User: The target is UPF0303 protein REIFOR_02448.

Target sequence: MTLDELLEQENTLVFPHFNSNDAWQLGVLLRELALAADISISIDISLFDQLLFAHAMTGTTLENAHWIRRKKTVVKRFAHSSYYMGELYRVQGSSFEAATLLDPNEYAAHGGCFPILIAGTGMVGSVTVSGLAQLDDHILVTQALALYVTQQVNH

Starting minibinder: MLSEEGRQMFDQLANVIYQKLRENPDSSETKLIFPRENPEADEVFKEMEKIVEEVKKKEKVDIKIELKRTKDYVIFKISIKRLKN

In silico complex, binder last:
Amino acid sequence: MTLDELLEQENTLVFPHFNSNDAWQLGVLLRELALAADISISIDISLFDQLLFAHAMTGTTLENAHWIRRKKTVVKRFAHSSYYMGELYRVQGSSFEAATLLDPNEYAAHGGCFPILIAGTGMVGSVTVSGLAQLDDHILVTQALALYVTQQVNH
Amino acid sequence: MLSEEGRQMFDQLANVIYQKLRENPDSSETKLIFPRENPEADEVFKEMEKIVEEVKKKEKVDIKIELKRTKDYVIFKISIKRLKN
């Protein structure tokens, strides 16, 4: 995916509102998609620092929770998806770590975390998965968001 | 000829292949999940098979694309393995 395509996701995967009921429904949807695809992930949906939904599917471990935390710090700091932030510096011939000097024990610019964006407001939280390769984590999160945004807008 | 929605499905699948080829993994498996049966899923699958065959001629990879339908979803699986020779 190009940088422009990744930014376009952030222009289209935008909610008119998002509350704890939405976090529950989105988390259940993520788990449903993972089961349908026979994959195993850990899920975190948070508004700012408040955890609203968490689930660790069988086969994930504490290592996945550490990945989630490190992906979330990137999105919280830069207000872009964790996959975009990794690609941004890679296409410049660098890396996130080299360009930002941020501690890799606390920041992982790897796919799987996407901002929860409210039209007219901006970022209010994040949705994160861990369990797959970084592109695949990003795809799963953004496909779930695409489905849920459509469902919310049409109700 | 594909609709706008069918072209978007095709483009997403093609982008995965391109991105995975750039990453050059020993092997990878990616699943893309779309809601309920799409009437164009079979046509998109056939068009993707053509792209897969063209890529296999140019690259030292084995690529497989599979289409699975569940009660609620259409799932494409893209498998890529690097060939030794």

All structures and binding effects here are model predictions, so experiments might show something different. How does the binder fare with N15Y+E23P+I75S?

Expert: Predicted binding is much weaker, so the starting design stays. The binder's N15 only grazes target E5, its E23 grazes Y83 and L135, and its I75 rests against A36 and A37. The mutant cannot be placed reliably. Proline may disrupt the first helix and serine may give up hydrophobic packing, but their effects cannot be separated.

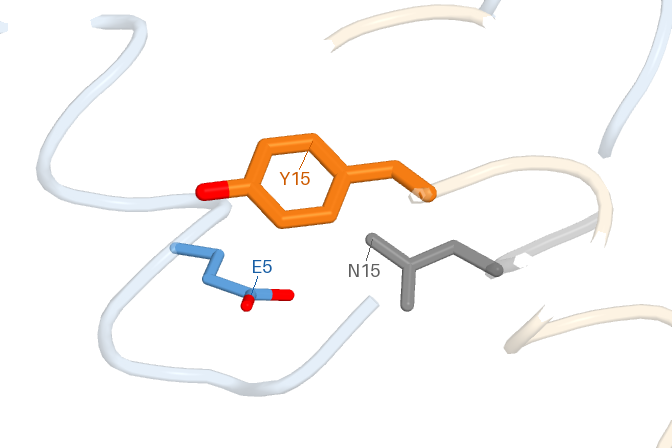
N15Y near target E5, with the old side chain gray, the new one orange and the target blue. Throughout, dashed lines are the polar contacts of just the one model drawn; the text goes by what most predictions agree on, which may be fewer bonds.

User: What about Q12Y?

Expert: It is expected to be a stronger binder and becomes the best design so far. In the first helix, Q12 hardly reaches target Q143, whereas tyrosine lies against target M1, plausibly because its ring suits methionine. Binder N15 and Q19 also gain hydrogen bonds to target E5 and E87, respectively, and binder V16 settles against target I139.

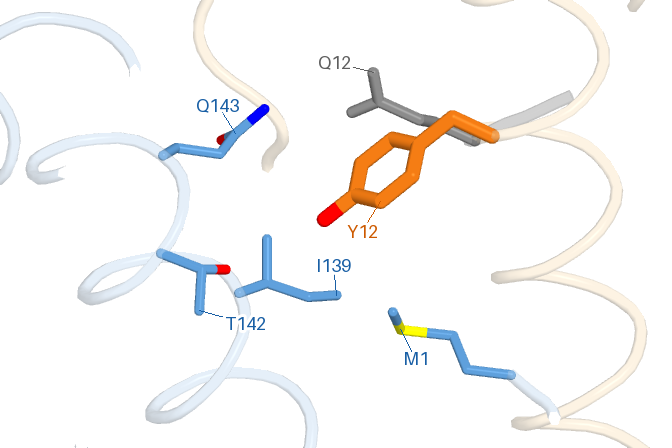
Q12Y with target M1, I139, T142 and Q143.

User: What does D72H do on top of that?

Expert: It brings a large predicted loss and is dropped. Loop residue D72 sits near target E32, another negative charge. Histidine removes that pairing but finds no lasting partner, and binder Y12 loses target M1. Removing the repulsion is apparently not enough.

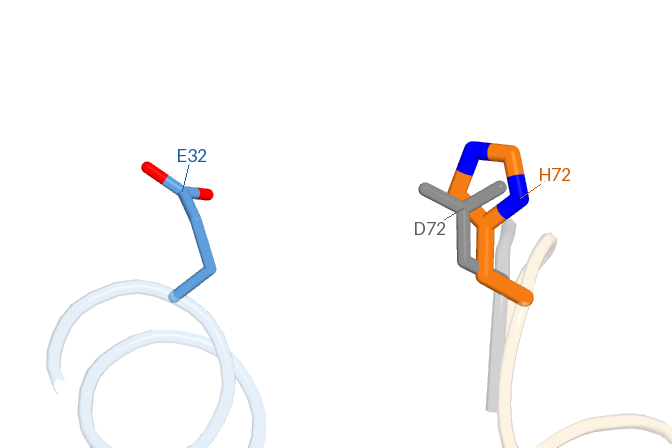
D72H near target E32.

User: And V16M+I33G+F34Y?

Expert: The calculation strongly disfavors it. In the best design so far, V16 meets target I139 and F34 brushes target Q143. On the first strand, I33 covers target L33 and A37 while its backbone hydrogen-bonds to Q143. The mutant has no dependable binding position. Glycine could both empty that hydrophobic patch and loosen the strand, though it is not tested alone.

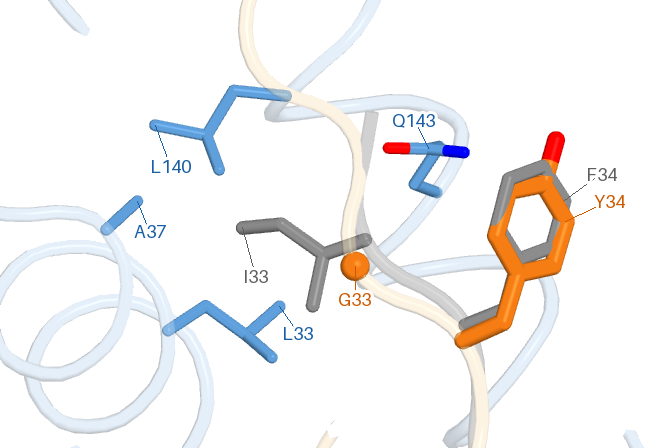
I33G+F34Y laid onto the earlier design's pose, with target L33, A37, L140 and Q143.

User: How does V16L+E29P+K68R compare?

Expert: It underperforms badly in silico. L16 keeps target I139 and adds L135, position 29 still skims target D136, and R68 turns a faint contact with target A36 into a hydrogen bond to its backbone. However, binder K20 loses target L135 and its salt bridge to D136, and Q19 loses target E87. Those losses may outweigh the additions.

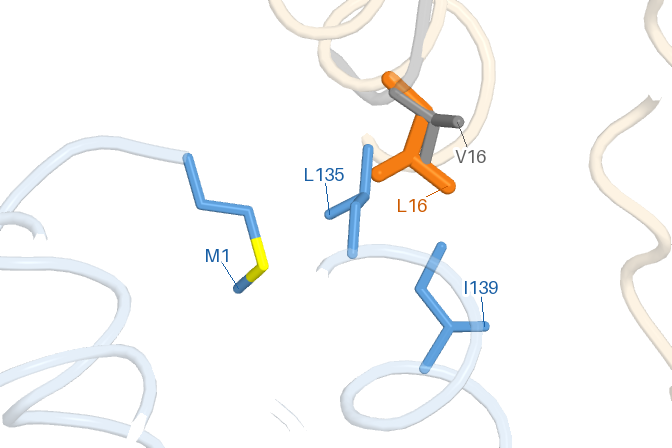
V16L with target M1, L135 and I139.

User: What about F34M alone?

Expert: Predicted binding is weaker. F34 only brushes target Q143, and methionine holds no stable contact. So small a change explains little; perhaps the ring supports the binder's own strand.

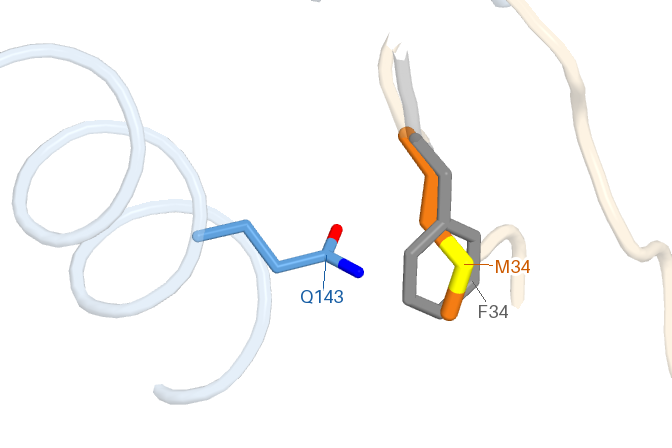
F34M near target Q143.

User: And R22M+F34L+K68E?

Expert: This is a large predicted loss. M22 removes a positive charge near target R90, which ought to help. But L34 and E68 give up light contacts with target Q143 and A36, and binder I75 also comes off A36. No single cause stands out.

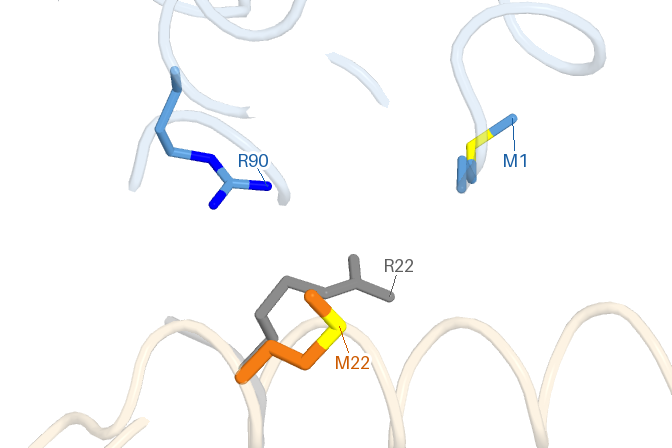
R22M with target M1 and R90.

User: What happens with K31M?

Expert: It is expected to be a weaker binder. On the first strand, K31 lies against target A37 and hydrogen-bonds to its backbone. Methionine nestles among target L33, A34, A37, I39 and L140, with a backbone hydrogen bond to Q143. The binder shifts, gaining contacts with target D136 and I39, while its Y12, N15 and V16 lose their partners. Better strand packing seems to come at the helix's expense.

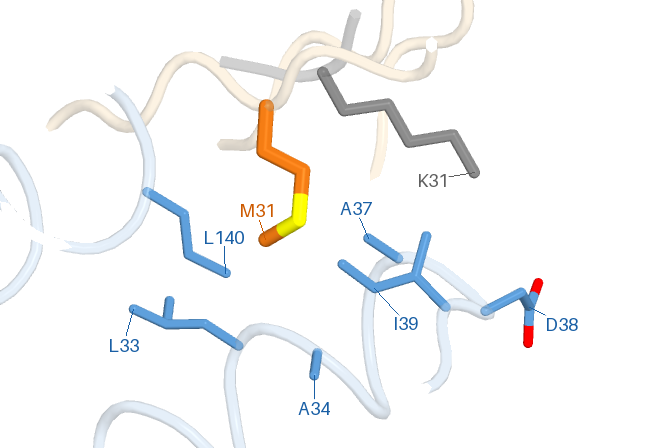
K31M with target L33, A34, A37, I39 and L140.

User: How about K20R+T30R+Y73L?

Expert: It is heavily disfavored by the calculation, and no reliable complex emerges. Binder K20 and T30 normally hold target D136 through a salt bridge and a hydrogen bond. On the third strand, Y73 hydrogen-bonds to target E32 and covers L33 and A36. The arginines may crowd D136, and leucine lacks tyrosine's hydroxyl.

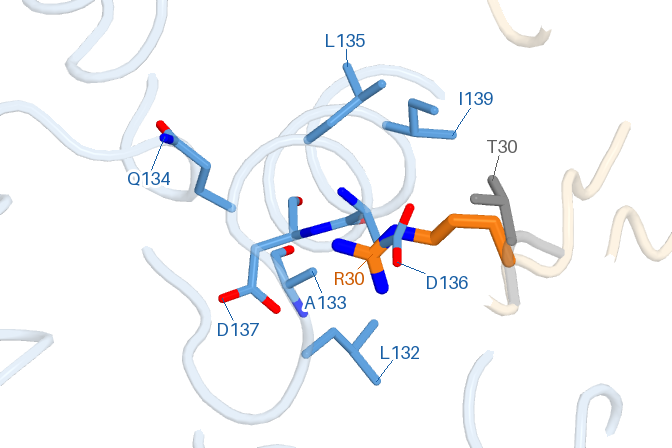
T30R laid onto the earlier design's pose, with target L135, D136, I139 and their neighbors.

User: And R22E+E23L+L32Y?

Expert: Predicted binding is far weaker, with the binder's placement uncertain. E22 could in principle attract target R90. However, L23 cannot keep E23's hydrogen bond to target Y83, and tyrosine may be too bulky where binder L32 meets target I139.

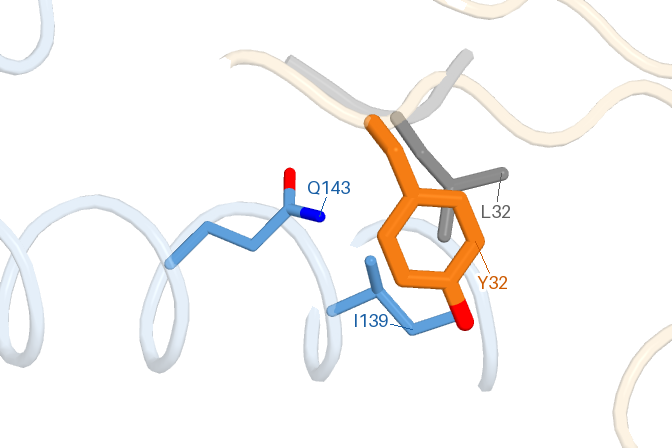
L32Y with target I139 and Q143.

User: What does Y12Q+K20R+I33Y give?

Expert: A large predicted loss, with no trustworthy arrangement to inspect. It removes the favorable tyrosine at target M1, alters the salt-bridge partner of target D136, and puts a large ring where isoleucine fits target L33 and A37. Any of these might contribute.

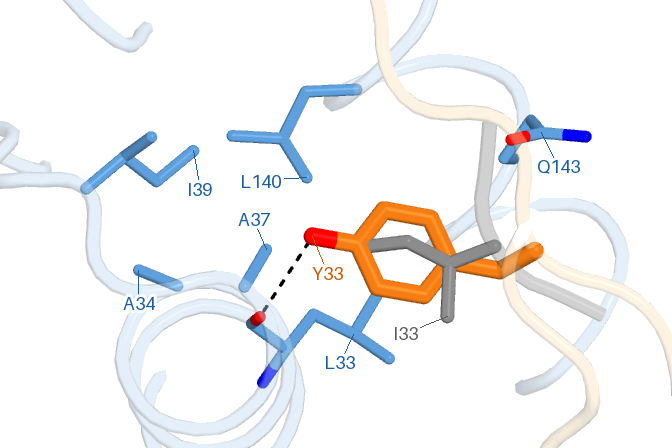
I33Y with target L33, A37, L140 and Q143.

User: What about M1G in the binder?

Expert: Predicted binding is essentially unchanged, and the mutation is not kept. Neither terminal residue engages the target steadily. Binder K31 picks up target I39 without evident benefit.

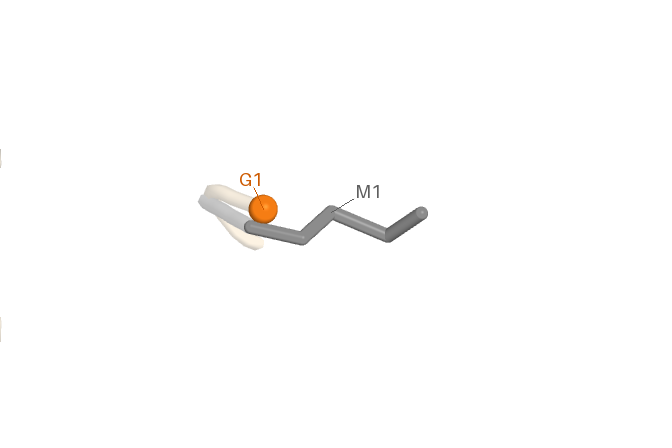
Binder M1G, with no target residue close enough to draw.

User: How does N15S+L32V+D72K do?

Expert: It outperforms in silico and becomes the best design so far. S15 gives up the hydrogen bond to target E5, and V32 leaves target I139 for a faint contact with Q143. K72, meanwhile, replaces repulsion from target E32 with a salt bridge, which mostly neutral histidine does not form. That is a plausible source of the gain, though no mutant isolates it.

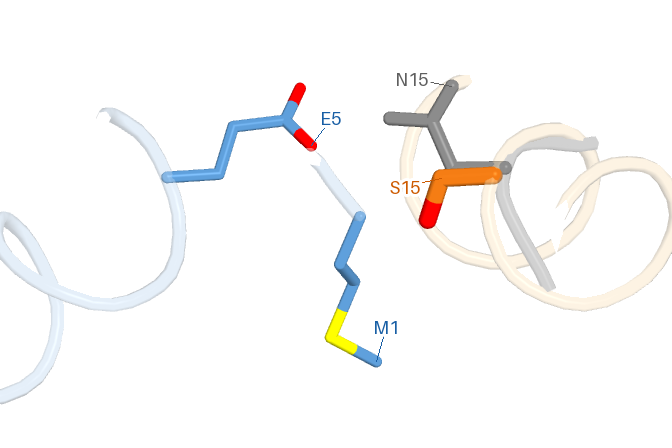
N15S with target M1 and E5.

User: From there, what about R22M+E29D+K31Q?

Expert: It is expected to be a much weaker binder. M22 removes the like charge beside target R90, D29 still skims target D136, and Q31 preserves both the packing and the hydrogen bond at target A37. These contacts do not explain the drop.

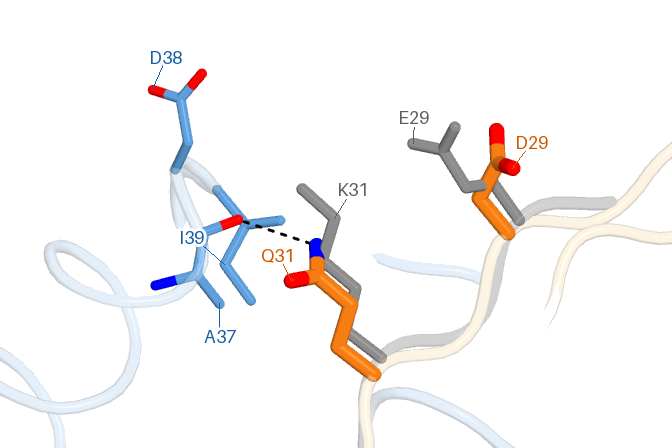
K31Q+E29D with target A37, D38 and I39.

User: And P39K?

Expert: The calculation is about neutral, so P39 stays. This binder loop position has no persistent target contact with either side chain.

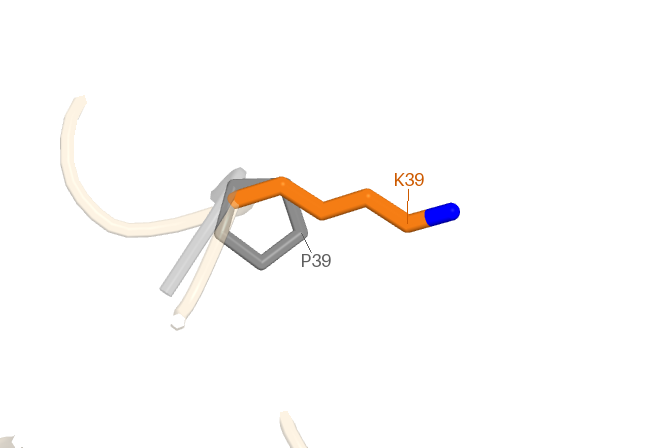
P39K, with no target residue near enough to show.

User: What happens with E4K+A14R+F34Y?

Expert: It gives a predicted gain, and all three mutations are carried forward. Helix positions 4 and 14 make no lasting target contact before or after, and Y34 brushes target Q143 just as phenylalanine does. The contacts leave this gain unexplained.

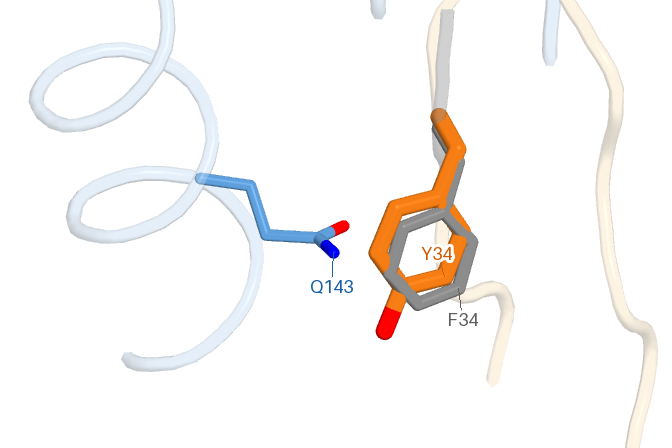
F34Y near target Q143.

User: How about K56M?

Expert: It performs about the same in silico and is not adopted. Position 56, in the binder's second helix, has no stable target partner either way.

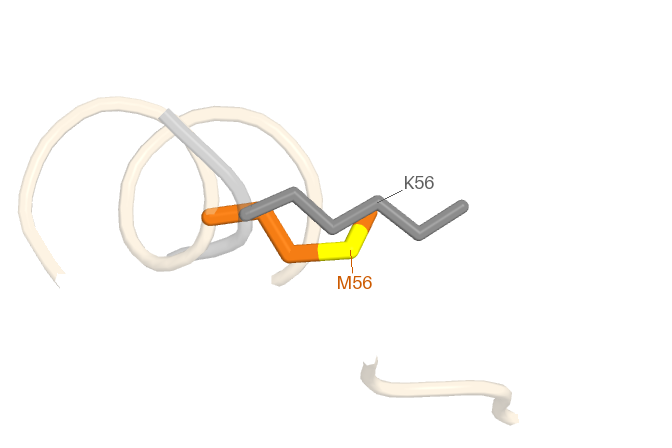
K56M, with no target residue within drawing range.

User: And Q19L+Y34S+I75L?

Expert: Predicted binding is much weaker. Binder Q19 hydrogen-bonds to target Y83, E87 and the backbone of M1. Leucine rests against target M1 and L135 but cannot make those bonds. S34 also loses target Q143, and L75 keeps A37 but loses A36. New contacts from binder S15 to target M1 and from R22 to target R90 apparently do not compensate.

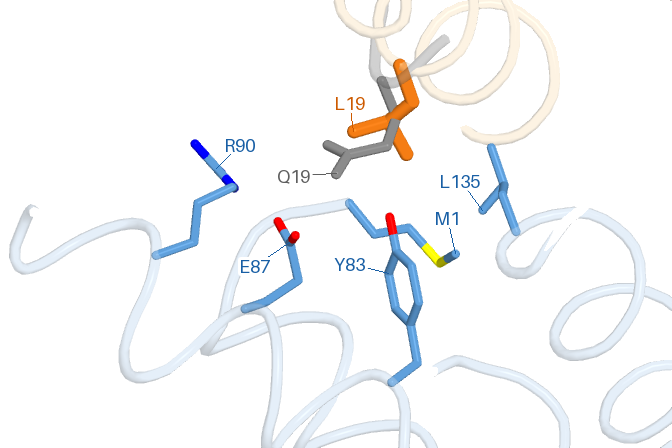
Q19L with target M1, Y83, E87, R90 and L135.

User: What about Q19L+E29M+K72E?

Expert: It is strongly disfavored by the calculation. L19 again sacrifices the hydrogen bonds, and E72 loses the salt bridge to target E32. M29 stays marginal at target D136, while binder R22 gains packing against target R90. The lost polar contacts are the likeliest cause, although their shares are unknown.

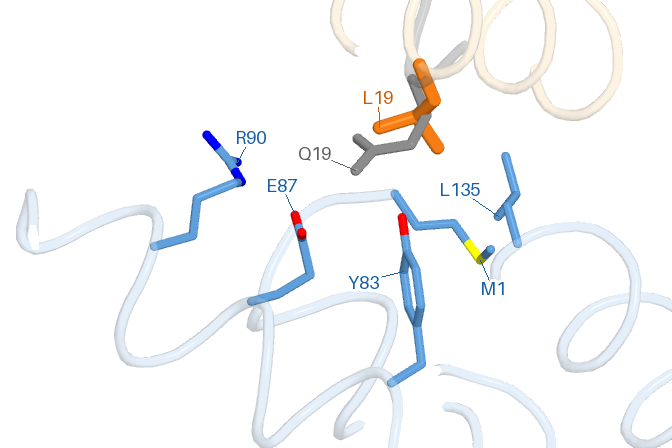
Q19L in this mutant, with target M1, Y83, E87, R90 and L135.

User: Which design is best overall, and what does this target want?

Expert: The best carries E4K+Q12Y+A14R+N15S+L32V+F34Y+D72K. Its predicted binding is far stronger than the starting design's, and its interface is modelled with confidence.

Final sequence: MLSKEGRQMFDYLRSVIYQKLRENPDSSETKVIYPRENPEADEVFKEMEKIVEEVKKKEKVDIKIELKRTKKYVIFKISIKRLKN

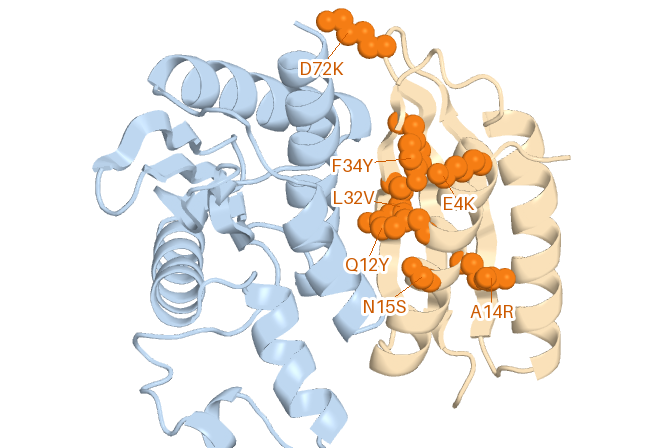
The final complex, with the target pale blue, the binder pale orange and side chains that differ from the start as orange spheres.

The predictions favor a binder that engages its first helix and its strands together. On the helix, that means tyrosine at 12 against target M1, the only gain traced to a single mutation, and valine at 16 against target I139. Polar partners follow: glutamine at 19 for target M1, Y83 and E87, lysine at 20 for D136, and glutamate at 23 for Y83.

On the strands, the favored design keeps hydrophobic I33, P35 and I75 against the target's L33, A36, A37 and L147, with compact V32 beside target Q143. Binder T30, K31 and Y73 supply hydrogen bonds, as does the I33 backbone. An aromatic residue at 34 and a lysine at 72 facing target E32 also appear preferred.

The predictions disfavor methionine at 31 or 34 and histidine at 72. Less certainly, since these come in combinations, they argue against leucine at 19, proline at 23 or 29, glycine at 33, and bulkier residues at 20, 30, 32 or 33. Extra local contacts appear not to pay when they pull the helix from its partners.